The target is dTTP/UTP pyrophosphatase.

Target sequence: MSLFAPPIGFVADTRPLILASSSPRRRELLDRYGYAFTVVEPDPTAECGICSRETPPELVARLAYQKAANVIDKLDRGLVLGCDTVAECVGIVLGKPENREHAREMLRRLRGREHSVYSGLCLWDKESANRIVRVDVSKLWMDAIGDSDLEAYLDTDQWVGKAGAFGFQDGPDWIHLRAGSPTNVVGLPMELLADSLTRM

Starting nanobody, numbered sequentially along the chain: QLQLVESGGGLVQPGGSLRLSCEASGFAVSSYTMYWYRQAPGKQRELVAFITRRGKINYADSVKGRFTISRDNAKNTVYLQMNSLRPEDTAIYYCVTIGPMNGRTFVYWGKGTPVTVSS

Backbone model:
């Protein structure tokens, strides 16, 4: 934590904060921004799959809410934070690649195009029953990289287990953040969280 | 300890120029994409420009042709030269980078430097 000014994305709050997520990236972000919190993992049933009629913002809002709702029922008190994040390109939510060929197909679809990262964020205060659900969006651009750069990336294993076959935080220099929150792209919109805390 | 320190903001008349500086400590500016963001009163932060490790540059449409981002690796500093300034460029300007991968993901913001464009 900086000695000169609070970091952007931090708001002091005395309520016990409970993260309803197992994500290491979300825990790291909260910790690095100076939040004290505990983790309570939602049941797997709180992560209902994609409904065919939901848009990406509707999907992440619903899943963030469901994760928070699952965890709030287990508590007597506290402020529960639920979050869900998806990447989307040309109307398709990006899944994890099954193998190298699938990763290549995903990256060929992404190159030379914009894609979006949506996060839903739910804050739910057990004592007051007050809750909010909000959505954040960031816009990313992938350069129209050639096949040699694409194959070199696929040789690195950095695509394995990652939606859209890449991790922005892994630092490929052909993926660029063009609009919106950089923390949202990592997996927890810290700026939106800070603003939301001031509203509860 | 990683730090980003912006300077060079101030009050300027429309049509004027300013050069913002962002000096980095604890990492080399050549190792990460460096971004300039700005936030006008009552508005959300918006991306203004970035420069990648390899020196590729991008600008928001609203500043293209008027602003120039550059990097001096010897001084570990990124610059934003702002020409032909307009009242709508009034904002706090932030230097931003996204941190290393050694099992740690972190977004580093500078404190910001205010720019006011008024007649």
């Amino acid at each position: 934590m900086s000695l000169f000014a609070p970091p952007i994305g931090f708001v002091a709050d005395t309520r016990p904060l409970i993260l309803a997520s197992s994500s290491p990236r979300r825990r790291e972000l909260l910790d690095r921004y100076g939040y004290a919190f505990t983790v309570v993992e939602p049941d797997p049933t709180a992560e209902c799959g994609i409904c065919s009629r939901e848009t990406p913002p509707e999907l992440v809002a619903r899943l963030a809410y469901q994760k928070a709702a699952n965890v709030i029922d287990k508590l007597d008190r506290g402020l529960v934070l639920g979050c869900d994040t998806v990447a989307e390109c040309v109307g398709i939510v990006l899944g994890k690649p099954e193998n190298r060929e699938h990763a290549r197909e995903m990256l060929r679809r992404l190159r030379g195009r914009e894609h979006s990262v949506y996060s839903g964020l739910c804050l739910w205060d057990k004592e007051s029953a007050n809750r909010i659900v909000r959505v954040d969006v960031s816009k990313l651009w992938m350069d129209a990289i050639g096949d040699s750069d694409l194959e070199a990336y696929l040789d690195t294993d950095q695509w394995v287990g990652k939606a859209g076959a890449f991790g922005f935080q892994d630092g490929p220099d052909w993926i660029h953040l063009r609009a919106g929150s950089p923390t949202n792209v990592v997996g927890l919109p810290m700026e939106l969280l800070a603003d939301s805390l001031t509203r509860m | 300890q990683l730090q980003l320190v912006e300077s060079g903001g101030g009050l300027v008349q429309p049509g004027g120029s300013l050069r913002l500086s962002c000096e980095a400590s604890g990492f080399a500016v050549s190792s990460y994409t460096m971004y300039w963001y700005r936030q006008a009163p009552g508005k959300q932060r918006e991306l203004v420009a970035f420069i990648t490790r390899r020196g590729k540059i991008n600008y928001a449409d609203s500043v293209k042709g008027r602003f120039t981002i550059s990097r001096d690796n010897a001084k570990n500093t990124v610059y934003l030269q702002m020409n032909s300034l307009r009242p709508e460029d009034t904002a706090i300007y932030y230097c931003v980078t996204i941190g290393p991968m050694n099992g740690r993901t972190f977004v580093y913001w500078g404190k910001g430097t205010p720019v006011t464009v008024s007649s």

All structures and binding effects described here are computed predictions, and none has been measured.

## Variant 1: Y35F and T105R

Y35F replaces the binder's Tyr35 in CDR1, which rests against target Leu177. T105R replaces Thr105 in CDR3, which contacts target Gln169 and Val186 and hydrogen-bonds through its backbone to Glu28. The pair is predicted to render the binder far less potent at binding the target. No reliable complex emerges, and the two mutations' effects cannot be separated.

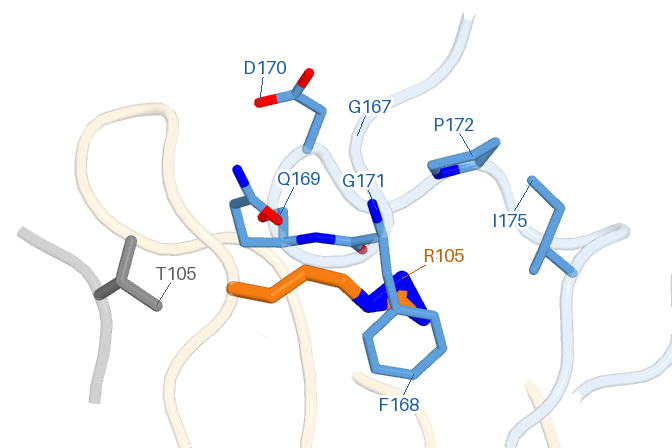
T105R overlaid on the earlier design's pose, with the old side chain gray, the new one orange, and target residues, including Phe168, Gln169 and Asp170, blue. Each close-up shows one of several predicted models, with close polar atoms joined by dashes; the text follows the consensus of the predictions, so the two can differ.

## Variant 2: F106Q

F106Q removes a CDR3 aromatic ring that lies against target Arg32. In the prediction, it appears detrimental to binding. The variant cannot be placed with confidence, but glutamine probably lacks the broad, flat surface that suits an arginine neighbour.

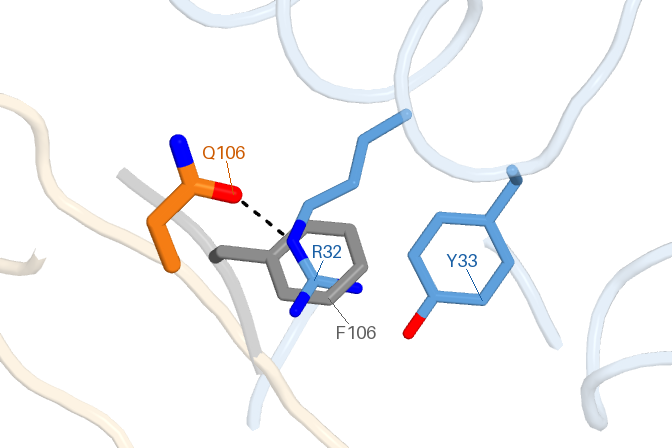
F106Q with target Arg32 and Tyr33.

## Variant 3: V107L

V107L enlarges Val107 in CDR3, which sits against target Pro182 and Thr183 and makes a backbone hydrogen bond to Tyr33. The computed outcome is a large loss of binding, so the starting design is retained. The binding geometry is uncertain, but leucine may be too long for the space that valine fills.

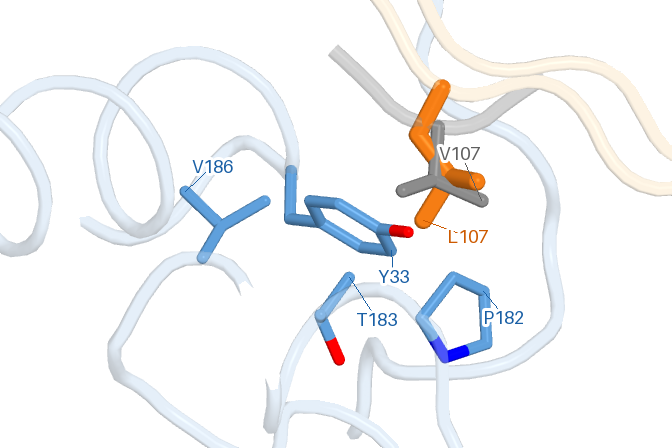
V107L with target Tyr33, Pro182, Thr183 and Val186.

## Variant 4: T52S

T52S trims a methyl group from Thr52 in CDR2, which only grazes target His176. The result is predicted to be a tighter binder than the starting design and becomes the best design so far. Ser52 forms a hydrogen bond to target Asp173, perhaps because the unbranched side chain turns its hydroxyl more freely toward the carboxylate.

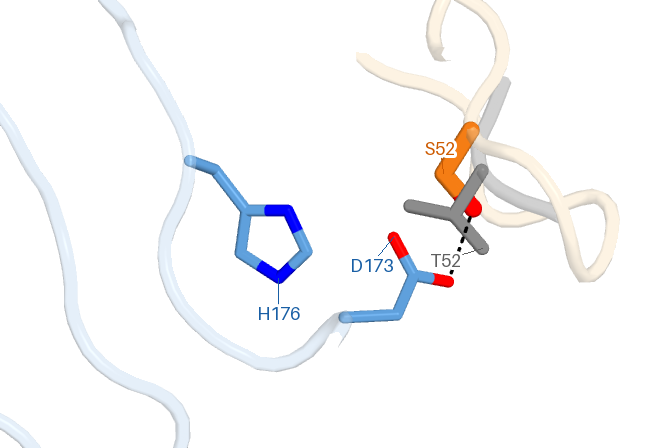
T52S with target Asp173 and His176.

## Variant 5: K56Y and I98L

K56Y replaces Lys56 in CDR2, which forms a salt bridge with target Asp143 and touches His176. I98L reshapes Ile98 in CDR3, which contacts target Phe168 and Pro182. Together they are expected to render the binder much less potent. No dependable structure is obtained, and the cause could be the lost charge pair, the altered branching or both.

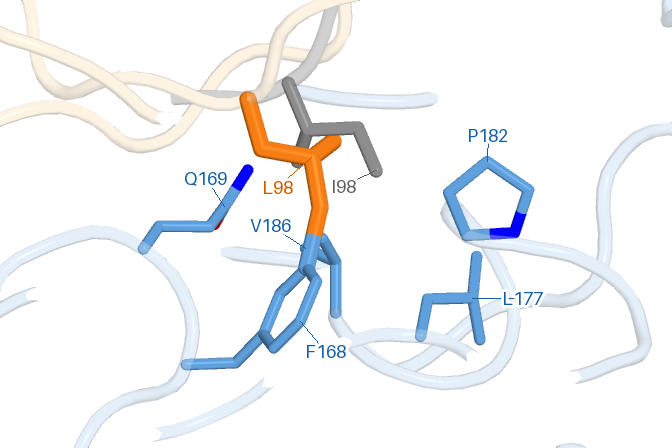
I98L with target Phe168, Gln169, Leu177, Pro182 and Val186.

## Variant 6: N58W and R104H

N58W replaces Asn58 in CDR2, which just brushes target Arg178, while R104H replaces a CDR3 arginine with no consistent target contact. The pair appears beneficial to predicted binding, and both are carried forward. Trp58 lies against Arg178, and His104 contacts and hydrogen-bonds to target Glu28. An indole suits arginine's flat, charged end, and histidine can donate a hydrogen bond to a carboxylate, so either mutation or both may contribute.

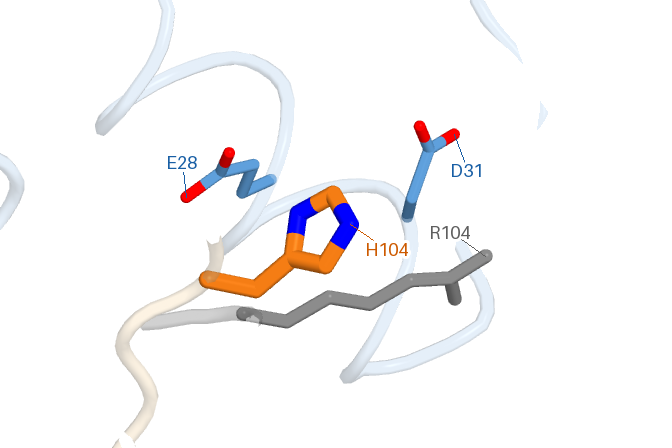
R104H with target Glu28 and Asp31.

## Variant 7: W58V

W58V exchanges the new CDR2 tryptophan, which rests on target Arg178, for a small aliphatic residue. The modelled outcome is a large loss of binding relative to the best design so far. No convincing complex is found. Since asparagine also made little contact here, a large ring may be needed to reach and cover the arginine.

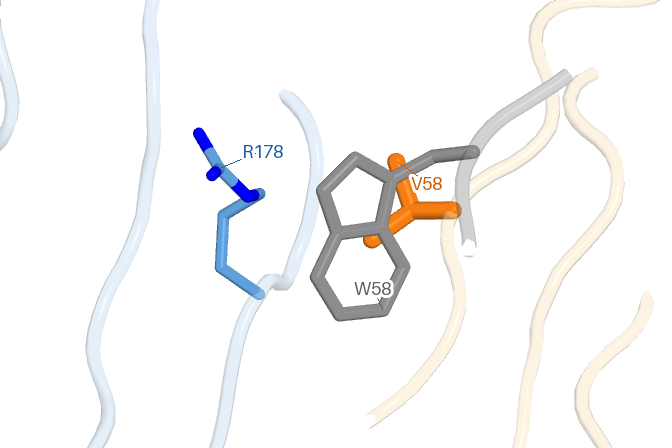
W58V with target Arg178.

## Variant 8: Y35F

Y35F, now alone, removes the hydroxyl from the CDR1 tyrosine beside target Leu177. The variant is predicted to be a looser binder than the best design so far. Phe35 still touches Leu177, binder Pro100 gains contact with target Asp170, and binder Thr105 gains a backbone hydrogen bond to target Arg32. These contacts do not explain the loss, although the hydroxyl seems to matter.

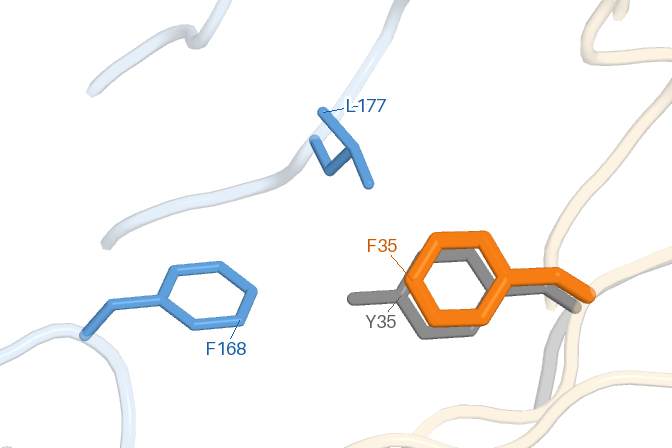
Y35F with target Phe168 and Leu177.

## Variant 9: V107L

V107L returns on the updated design, where Val107 still meets target Pro182, Thr183 and Tyr33. It is again predicted to render the binder far less potent, with no trustworthy placement on the target. The same result in two backgrounds supports the inference that space here is limited.

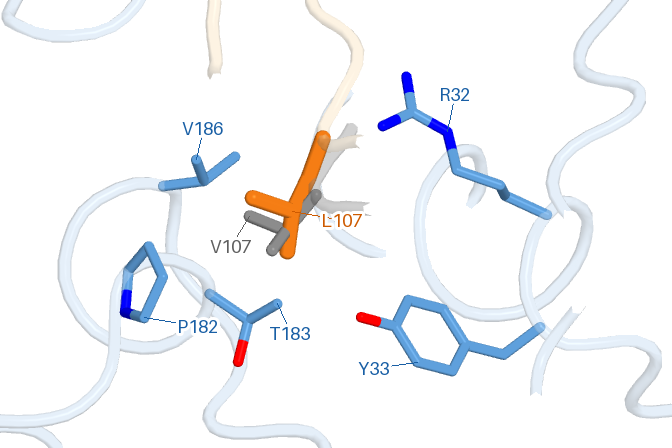
V107L with target Arg32, Tyr33, Pro182, Thr183 and Val186.

## Variant 10: R53K and M101E

R53K replaces Arg53 in CDR2, which hydrogen-bonds to the backbone of target Gly171 and forms a salt bridge with Asp173. M101E changes a CDR3 methionine without a stable target contact. The pair appears inconsequential for computed binding and is not kept. Lys53 retains the hydrogen bond and touches Asp173 without the salt bridge, while Glu101 finds no lasting partner. This salt bridge may therefore be dispensable, unless the mutations offset each other.

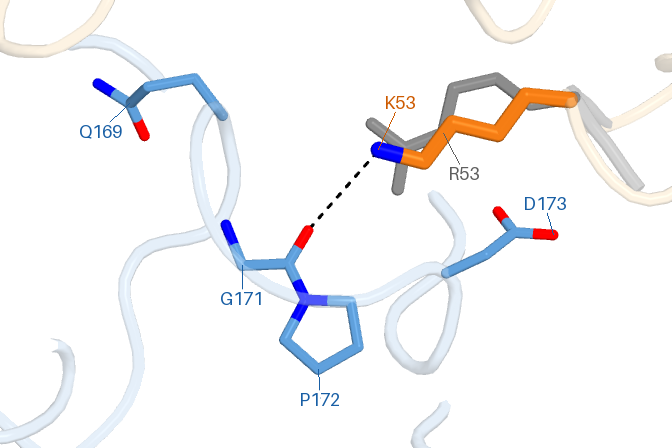
R53K with target Gln169, Gly171, Pro172 and Asp173.

## Variant 11: I98T

I98T places a smaller, polar residue where the CDR3 isoleucine spans target Phe168 and Pro182. The predicted outcome is a large loss of binding. Thr98 keeps the contact with Pro182 but loses Phe168, suggesting that this hydrophobic patch needs isoleucine's reach and nonpolar surface.

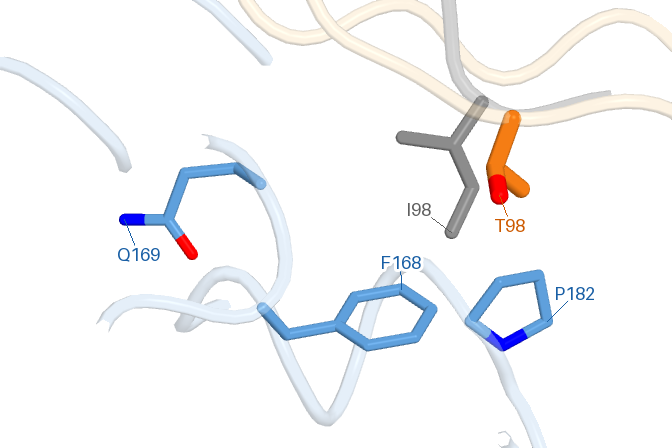
I98T with target Phe168, Gln169 and Pro182.

## Variant 12: M101P and V107D

M101P puts proline at a CDR3 position with no regular target partner, and V107D replaces the valine beside target Pro182, Thr183 and Tyr33. The result is modelled as a far looser binder than the best design so far. Its placement is unresolved. Burying a charge at position 107 could be costly, and proline could also distort the loop.

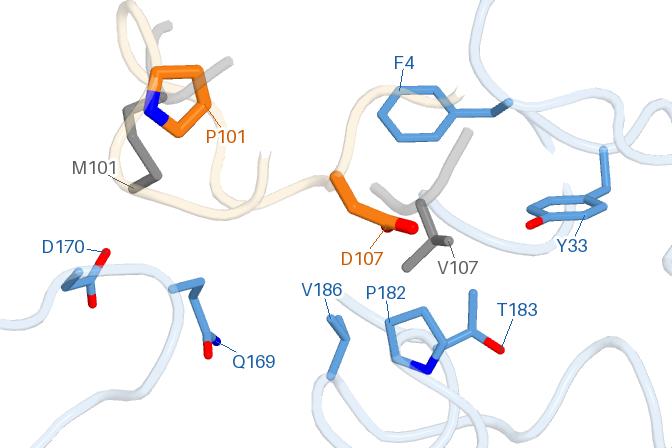
V107D and M101P with target residues including Tyr33, Gln169, Asp170, Pro182 and Thr183.

## Variant 13: V107E

V107E changes only the CDR3 valine that nestles against target Pro182 and Thr183. It is expected to render the binder much less potent. No reliable complex is available, but the losses with leucine and glutamate together suggest that the site prefers a compact, nonpolar side chain.

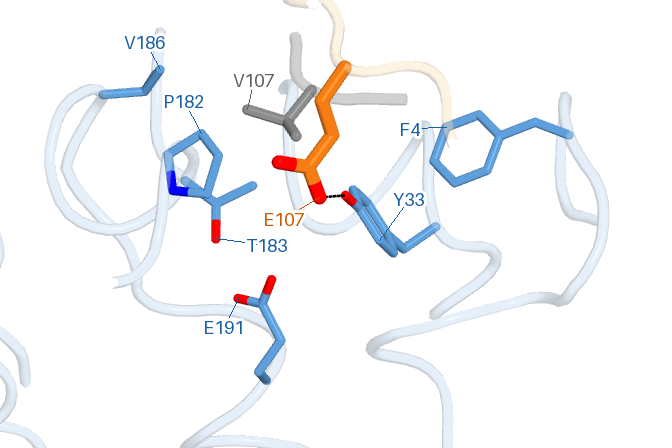
V107E with target residues including Tyr33, Pro182, Thr183 and Glu191.

## Variant 14: Y35E and R53K

Y35E replaces the CDR1 ring on target Leu177 with an acid, and R53K replaces the CDR2 arginine that engages target Gly171 and Asp173. The pair appears strongly detrimental to predicted binding and yields no well-defined complex. Y35E is not tested alone, but it is the likelier cause, since R53K is tolerated in variant 10 and a carboxylate is a poor partner for leucine.

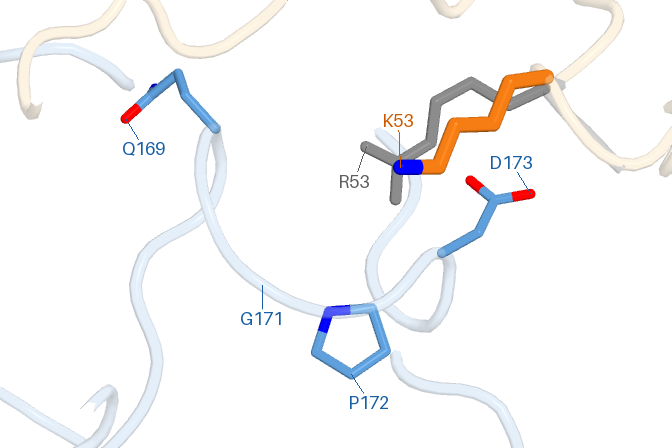
R53K overlaid on the earlier design's pose, with target Gln169, Gly171, Pro172 and Asp173.

## Variant 15: P100T

P100T replaces a CDR3 proline that makes no persistent contact with the target. The computed outcome is a gain in binding, and the mutation is kept. Thr100 rests against target Gln169, and binder Val96 now reaches target Pro182. Removing proline's backbone constraint may let the loop settle closer to the target.

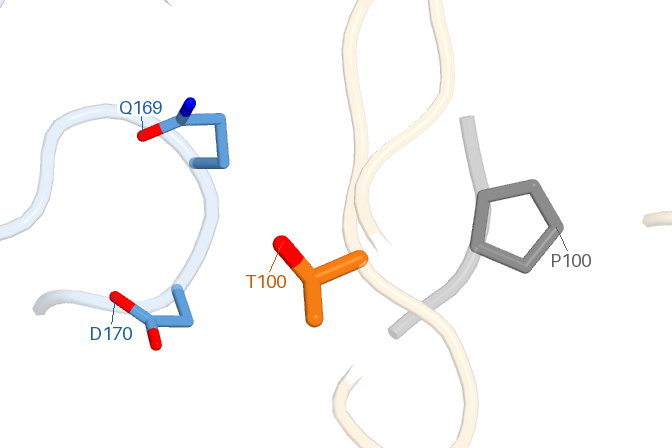
P100T with target Gln169 and Asp170.

## Final design

The best design overall is variant 15, which carries T52S, N58W, P100T and R104H. It is predicted to bind far better than the starting design, with moderate confidence in the modelled interface.

Final sequence: QLQLVESGGGLVQPGGSLRLSCEASGFAVSSYTMYWYRQAPGKQRELVAFISRRGKIWYADSVKGRFTISRDNAKNTVYLQMNSLRPEDTAIYYCVTIGTMNGHTFVYWGKGTPVTVSS

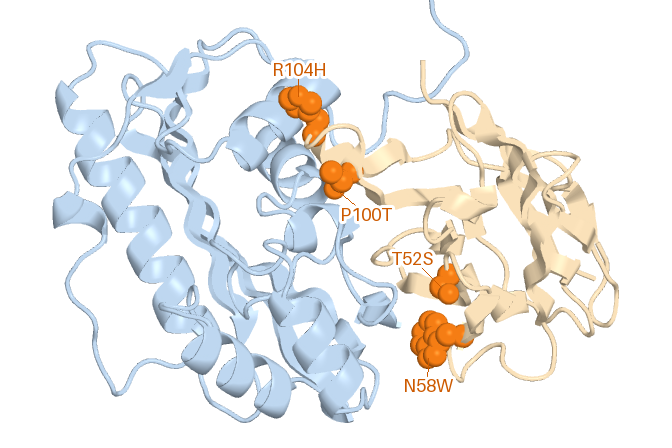
The final complex, with the target pale blue, the binder pale orange, and side chains that differ from the start as orange spheres.

## What the target wants from a binder

The predictions favor a closely fitted, largely nonpolar core: binder Ile98 against target Phe168 and Pro182, binder Val107 against Pro182 and Thr183, and binder Tyr35, with its hydroxyl intact, against Leu177. The binder's Tyr37, Arg45, Leu47, Phe50, Tyr94 and Trp109 extend the interface, though no variant tests them.

Around this core, the predictions favor aromatic rings against target arginines, with binder Trp58 on Arg178 and binder Phe106 on Arg32. They also favor a small hydrogen-bond donor at binder position 52, facing target Asp173, and threonine over proline at position 100, beside target Gln169. Binder Lys56 and His104 complement target Asp143 and Glu28, although neither contribution is isolated.

The changes to avoid, according to the predictions, are a longer or acidic side chain at binder position 107, a smaller polar one at 98, loss of the ring at 58 or 106, and loss of the tyrosine at 35.